The target is a shikimate kinase from Desulfovibrionaceae: MTTPNEMIDIEYQIGEPKREKVLFSGKDKDIVIGGRESGNVFIFSLNDDLRKSIAADIAKKLGREVVIIKRNDGNPAIIEAAAKDNQIVSLPRGAALSEKNRNLLKDNGKVLYIMSDFMTLLNASDRSEDAREQISLMLNRFEPSFMNAAHHIVRSDQSYEEILQDALEKIVL

The starting design is an 81-residue minibinder: DALFDPSLSDAERNRATAAFLDRAEEVAREAERRGGRYSRDERRQLRGYFGTLQPLLVSAPDEELFERADRLRMRFLWALR

A model of the two together, with the target as the first chain:
């Protein structure tokens, strides 16, 4: 297989990727979530602590309520959250495995995936000889569903403040 | 594929890995410049690089190569969204 060189041989005539920084001020409480009348933000990540912290800080910045849905709350909690307005919702990873749930969330708010880098997951693990393989299996199981659900991805290979700012900028698109 | 050949020395595997990561970095920069405007064949090739990067993280290249592979994996995932 000649995989490594095939992409380089493809014509690269389109413009550069661009990212504009959005400044948030004391008026952030009135900000409209981009294109979504509900004003809901739904957040997935394999990093549980980061997901919850970012959700809480977005909610604080926007003057909105944060909802932390737990694994055992089941589909009724997801349906209830999707039916409300102006909620910042932290979702358990398993919620993404259902196509029905993914569609419900996408129809009723802005979905963010806070993408976990491998080192961060490894550092949070027991760092056993099996840890890297277990992380790989976890990513294989959940990450395709997160990618399918998400309107935007927020990379976690930056500082916490940069992650939060990146998330705030993307929810207004 | 030299990246996963058990008959190669660690030094040989590290050299092959570094060469692969050099190529992957070139591809990631071009994909980022394209801003998501790829053909189906181009997108398949991006998936191929992404699919190679994850086993490299499992196979435990030296620490510098691991860190490069981790950052590239995220860049390719971003490019594939």
């Amino acid at each position: 297989m000649t995989t490594p060189n095939e992409m380089i041989d493809i014509e690269y005539q389109i413009g550069e990727p661009k990212r504009e920084k959005v400044l948030f001020s004391g008026k952030d409480k009135d900000i409209v979530i981009g294109g979504r009348e509900s004003g809901n933000v739904f957040i997935f990540s394999l990093n549980d602590d980061l997901r919850k912290s970012i959700a809480a800080d977005i909610a604080k910045k926007l003057g909105r309520e944060v909802v932390i849905i737990k694994r055992n709350d089941g589909n009724p909690a997801i349906i209830e959250a999707a039916a409300k307005d102006n909620q910042i919702v932290s979702l358990p990873r398993g919620a993404a495995l259902s196509e029905k749930n993914r569609n419900l969330l996408k129809d009723n708010g802005k979905v963010l995936y806070i993408m976990s880098d491998f080192m961060t997951l490894l550092n949070a693990s027991d760092r056993s000889e099996d840890a890297r393989e277990q992380i790989s299996l976890m990513l294989n199981r959940f990450e395709p569903s997160f990618m399918n659900a998400a309107h935007h991805i927020v990379r976690s290979d930056q500082s916490y403040e940069e992650i939060l700012q990146d998330a705030l900028e993307k929810i207004v698109l | 594929d030299a990246l996963f050949d058990p008959s190669l020395s660690d030094a040989e595997r590290n050299r092959a890995t570094a060469a692969f990561l050099d190529r992957a970095e070139e591809v990631a920069r071009e994909a980022e410049r394209r801003g998501g405007r790829y053909s189906r064949d181009e997108r398949r090739q991006l998936r191929g690089y992404f699919g190679t990067l994850q086993p490299l993280l499992v196979s435990a290249p030296d620490e510098e190569l691991f860190e490069r592979a981790d950052r590239l994996r995220m860049r390719f995932l971003w490019a594939l969204r």

The site is a largely helical face of the kinase, together with the loops at target residues 115–117 and 155–157. It mixes hydrophobic side chains (Met115, Phe118, Met119, Leu139, Met147, Ile153) with polar and charged ones (Asp117, Arg132, Ser136, Asn140, Glu143, Arg155). The binder meets it mainly through its second and third helices. All structures and changes in binding described here come from computation, and none has been checked by experiment. Each variant is built on and compared with the parent, meaning the best design up to that point.

We begin with Q45R, in binder helix 2, where Gln45 has no lasting contact with the target. Predicted affinity is essentially unchanged, and the starting design remains the parent. The binder sits a little differently, but Arg45 finds no partner either, so the added charge seems to have little to act on.

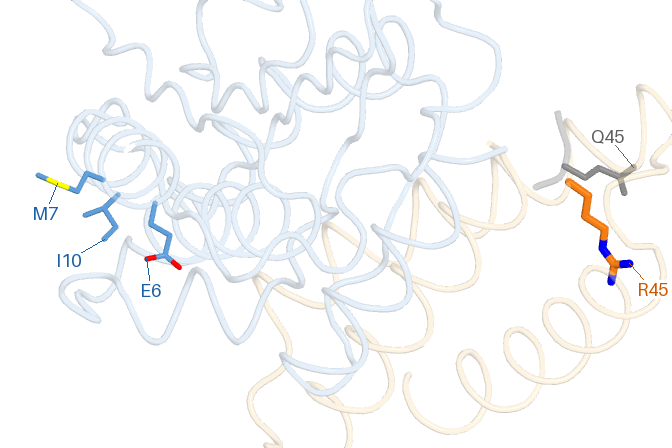
Q45R is shown near target Glu6, Met7 and Ile10, with the old side chain in gray, the new one in orange and target residues in blue. In every panel, a dashed line is a polar contact in that particular model; some don't hold up in repeat predictions, and the text doesn't count them.

D1M/E26K replaces two acidic residues, one at the binder's N-terminus and one in helix 1, neither of which engages the target. This variant is predicted to bind better and becomes the parent. The binder repositions, with Met1 still free and Lys26 just grazing target Asn5. So light a contact hardly explains the gain. The less negative net charge may matter, but neither change can be credited alone.

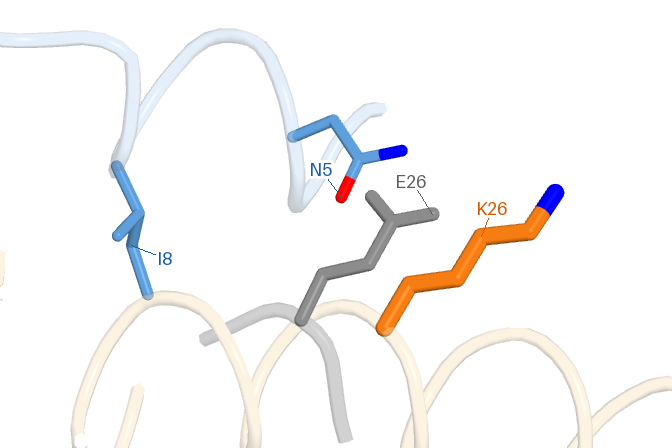
E26K is shown with target Asn5 and Ile8.

F20I exchanges an aromatic ring in helix 1 for a smaller, β-branched side chain. Binder Phe20 makes no regular contact with the kinase. Predicted affinity decreases sharply, and the change is dropped. The complex can no longer be modelled with confidence, so there are no new contacts to read. One possibility is that Phe20 supports the binder's own fold in a way isoleucine cannot.

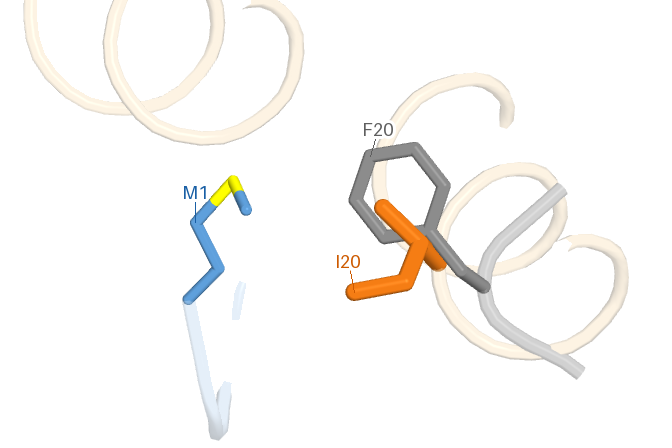
F20I is overlaid on the parent's pose, near target Met1.

In E32D/E42R, binder Glu32 of helix 1 starts out brushing target Arg155, while Glu42 of helix 2 rests against target Met7. The pair underperforms in silico and is set aside. The binder moves, and neither new residue keeps hold of the target. Aspartate may be too short to reach Arg155, and the charge reversal may disturb the contact with Met7, but the two effects cannot be separated.

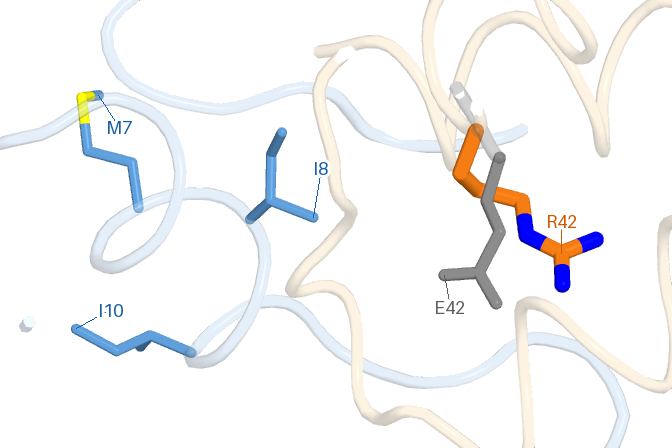
E42R is shown with target Met7, Ile8 and Ile10.

V27I/Y49K enlarges binder Val27, which lies against target Pro4 from helix 1, and replaces Tyr49, a helix 2 residue with no persistent target contact. The variant is predicted to bind much worse and is discarded. No reliable binding arrangement emerges. The extra carbon could crowd position 27, or trading an aromatic ring for a charge could loosen the helical bundle.

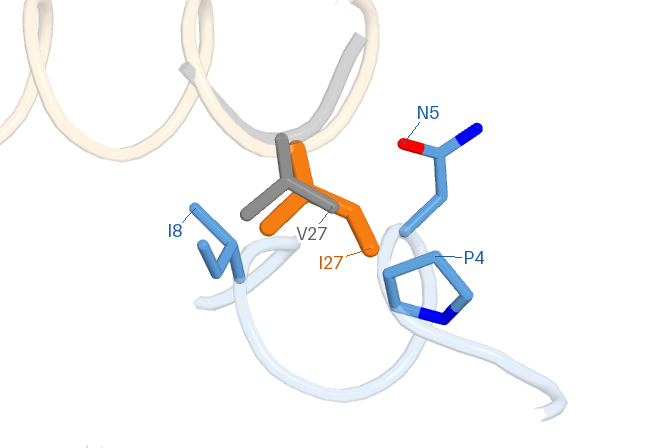
V27I is superimposed on the parent's pose, with target Pro4, Asn5 and Ile8.

Next is R33T/D70E. Binder Arg33, in helix 1, skims target Ile8, Ile10, Glu11, Tyr12 and Glu16. Asp70, in helix 3, sits against target Asp117 and Phe118 and hydrogen-bonds to the backbone of Phe118 and Met119, despite the like charge on Asp117.

Together the changes are predicted to weaken binding greatly, so the parent stays. Thr33 is out of contact. Glu70 remains near Asp117 and keeps the bond to Phe118, but loses the one to Met119. As the binder shifts, its Arg73 leaves target Leu139 and its Met74 leaves target Arg155. Aspartate is well suited to accepting hydrogen bonds from backbone amides at the start of a helix, and an extra methylene may spoil that geometry, though R33T could also contribute.

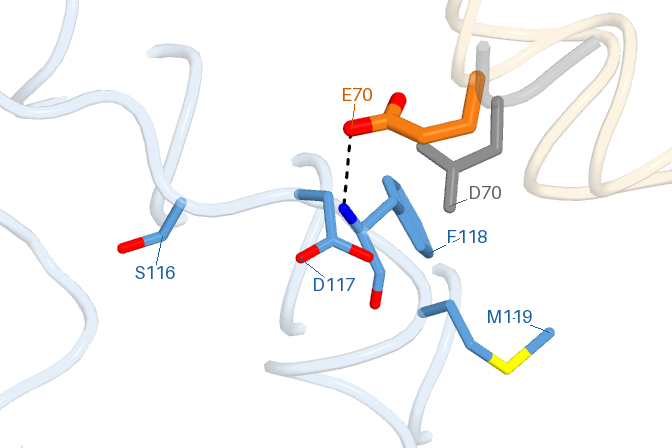
D70E is shown with target Ser116, Asp117, Phe118 and Met119.

W78Y alters the end of helix 3, where binder Trp78 leans on target Ile153 and Arg155. It outperforms the parent in silico and is carried forward. In a readjusted complex, Tyr78 keeps both contacts and adds a hydrogen bond to target Lys170. Tyrosine probably suits this spot because its ring covers the nonpolar surface while its hydroxyl reaches the lysine's amino group.

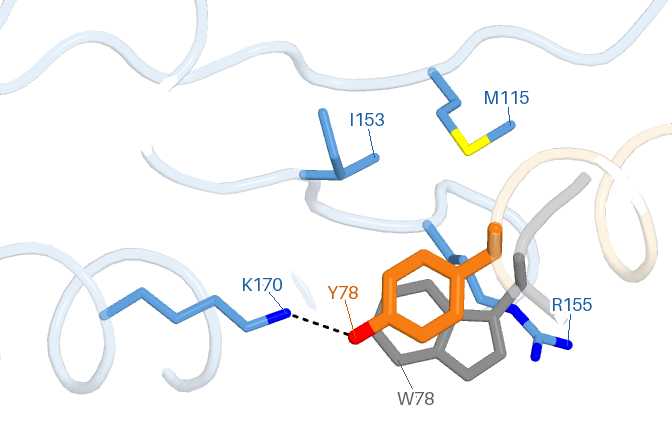
W78Y is shown with target Met115, Ile153, Arg155 and Lys170.

L57A trims a helix 2 residue. Binder Leu57 presses against target Phe118 and makes a backbone hydrogen bond with target Arg132. There is a large decrease in predicted affinity, and leucine is retained. Ala57 only brushes Phe118, and the interface rearranges. Binder Val58 moves off target Glu133 to take up contacts with Phe118 and Arg132, and binder Phe66 reaches target Leu122, but binder Gln54 loses its hydrogen bonds to target Ser136. The likely lesson is that Phe118 needs a sizeable hydrophobic partner here, and neighbours make poor substitutes.

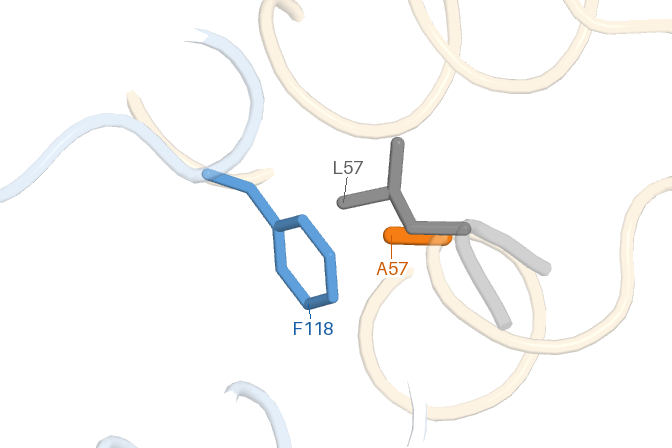
L57A is shown with target Phe118.

R73A shortens binder Arg73 in helix 3, which lies along target Leu139 and forms a salt bridge with target Glu143. The variant underperforms badly in silico and is not kept. Its placement on the target is too uncertain to interpret. Arginine presumably does two jobs, offering an aliphatic stem to the leucine and a positive tip to the glutamate, and alanine can do neither.

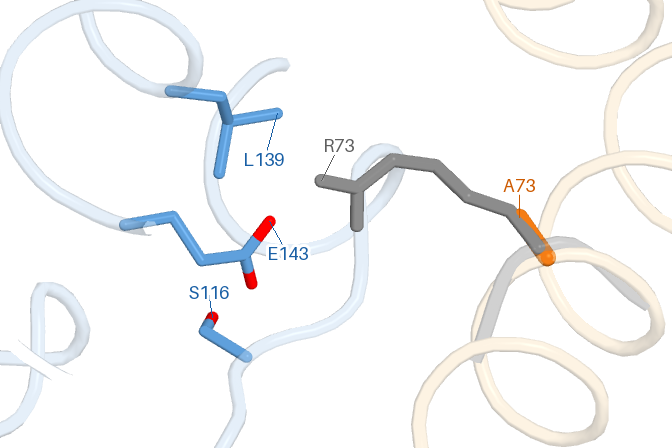
R73A is overlaid on the parent's pose, with target Ser116, Leu139 and Glu143.

L46A removes bulk from helix 2, where binder Leu46 has a glancing contact with target Met7. This is predicted to weaken binding, and the parent stands. Ala46 no longer reaches the target. The binder settles differently, its Arg81 gaining contact with target Met147 and hydrogen bonds to the backbone of Met147 and Ala150. These gains evidently do not compensate, perhaps because Leu46 also braces the binder's helices.

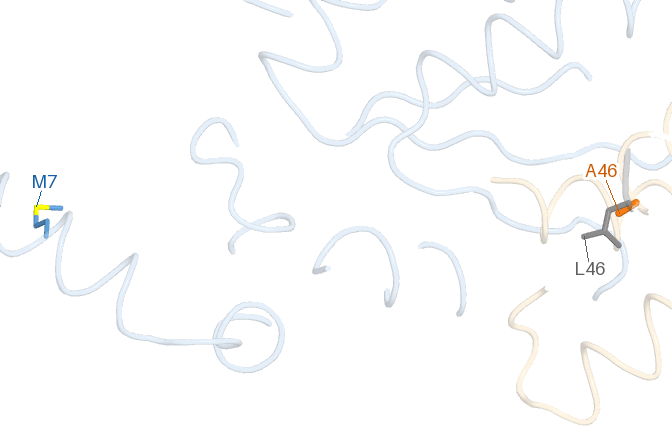
L46A is shown with target Met7.

Q45L/R73D revisits two binder positions. In the current parent Gln45 lightly touches target Glu6, and Arg73 still engages target Leu139 and Glu143. Predicted affinity decreases steeply, so both changes are dropped. No dependable model of the complex results. R73D is the likelier cause, since it would put a negative charge by Glu143 and removing this arginine was already costly, but an effect of Leu45 cannot be excluded.

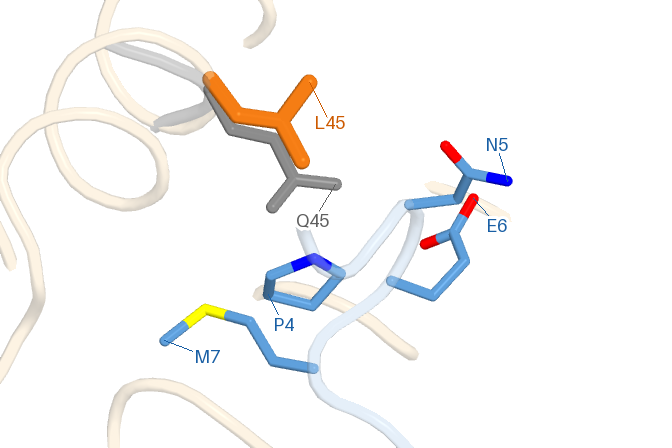
Q45L is superimposed on the parent's pose, with target Pro4, Asn5, Glu6 and Met7.

Y38F takes the hydroxyl off binder Tyr38, a loop residue that rests on target Met7. The variant is predicted to bind about as well as the parent, which is kept. The binder shifts and Phe38 has no lasting target contact, suggesting that neither the hydroxyl nor this contact with Met7 counts for much.

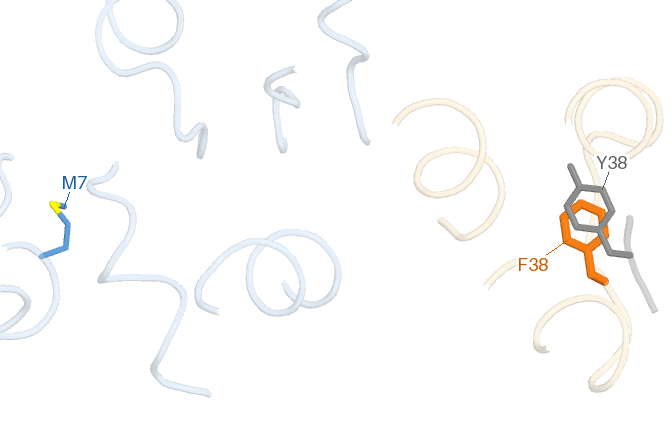
Y38F is shown with target Met7.

P55R replaces a proline in binder helix 2 that does not engage the kinase. Predicted affinity increases, and this variant takes over as parent. Arg55 has no steady partner either, but the binder reseats and its Ala60 now meets target Arg132. The benefit is probably indirect. Proline kinks helices and lacks a backbone amide hydrogen, so replacing it may let this segment fit better, and the added charge could also play a part.

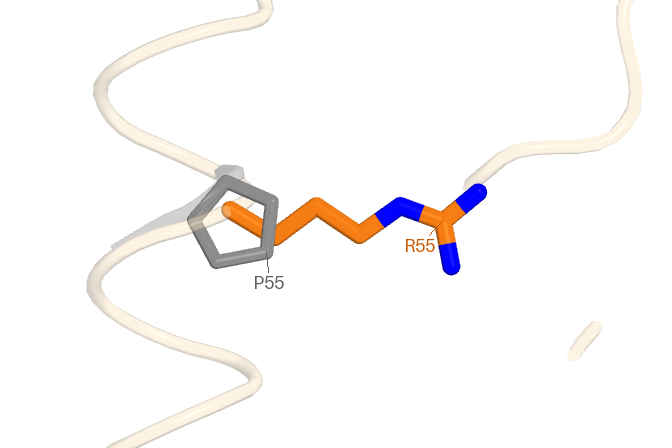
P55R is shown with the earlier binder overlaid on the new pose, and no target residue is near enough to be drawn.

L77M concerns helix 3, where binder Leu77 nestles against target Met115, Glu143 and Met147. The change is predicted to leave binding much the same and is not adopted. Met77 touches the same residues, and a shift of the binder brings its Tyr78 against target Met115. This patch appears to accept either hydrophobic side chain.

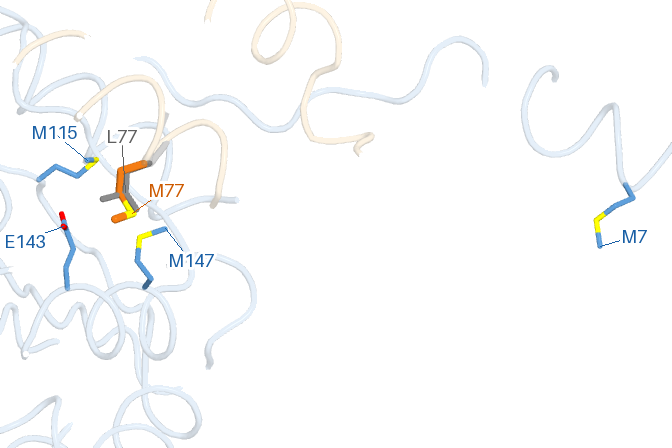
L77M is shown with target Met7, Met115, Glu143 and Met147.

G35Y/R47A changes a loop glycine and a helix 2 arginine of the binder, neither in sustained contact with the target. The variant is predicted to bind worse and is rejected. The new residues make no lasting contacts, yet the binder moves and its Gln54 loses the hydrogen bonds to target Ser136. Tyrosine may strain a turn that favors glycine, or Arg47 may help stabilize the fold, and either could displace the interface.

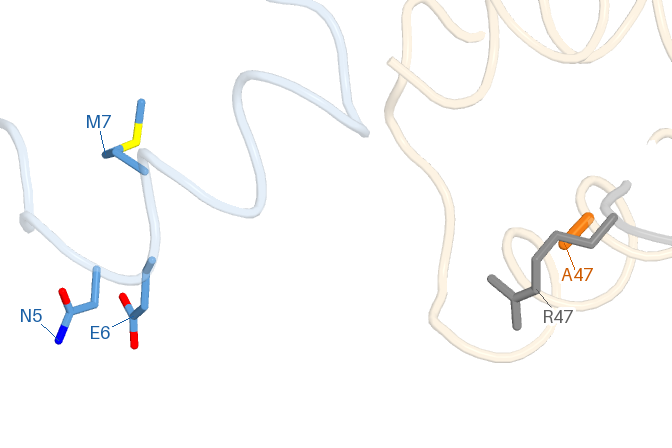
R47A is shown with target Asn5, Glu6 and Met7.

The best design overall carries D1M/E26K/P55R/W78Y: MALFDPSLSDAERNRATAAFLDRAEKVAREAERRGGRYSRDERRQLRGYFGTLQRLLVSAPDEELFERADRLRMRFLYALR

It is predicted to bind far better than the starting design, and its interface is modelled with confidence. Among the changed residues, only Tyr78 holds the target directly.

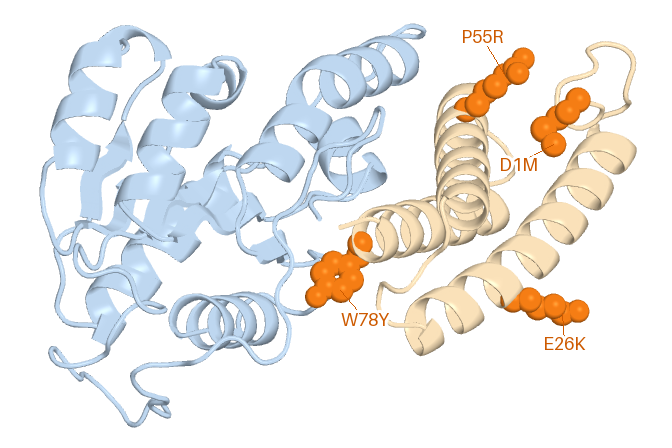
The whole final complex is shown with the target in pale blue, the binder in pale orange and side chains that differ from the start as orange spheres.

For this target, the predictions favor an interface carried by binder helices 2 and 3. They favor a bulky hydrophobic residue at 57 against target Phe118, arginine at 73 spanning target Leu139 and Glu143, leucine or methionine at 77 against target Met115 and Met147, and tyrosine at 78 reaching target Ile153, Arg155 and Lys170. Aspartate at 70 seems the right length for the backbone of target Phe118 and Met119, although it was never changed alone.

The final model also suggests keeping binder Gln54 for hydrogen bonds to target Ser136 and Asn140, Phe66 and Met74 for nonpolar contact, and Glu32 for a salt bridge with target Arg155. The predictions argue against alanine at 46, 57 or 73 and, less directly, against an acid facing target Glu143. Positions with little or no target contact deserve care too, since the predictions favor arginine over proline at 55 and phenylalanine over isoleucine at 20.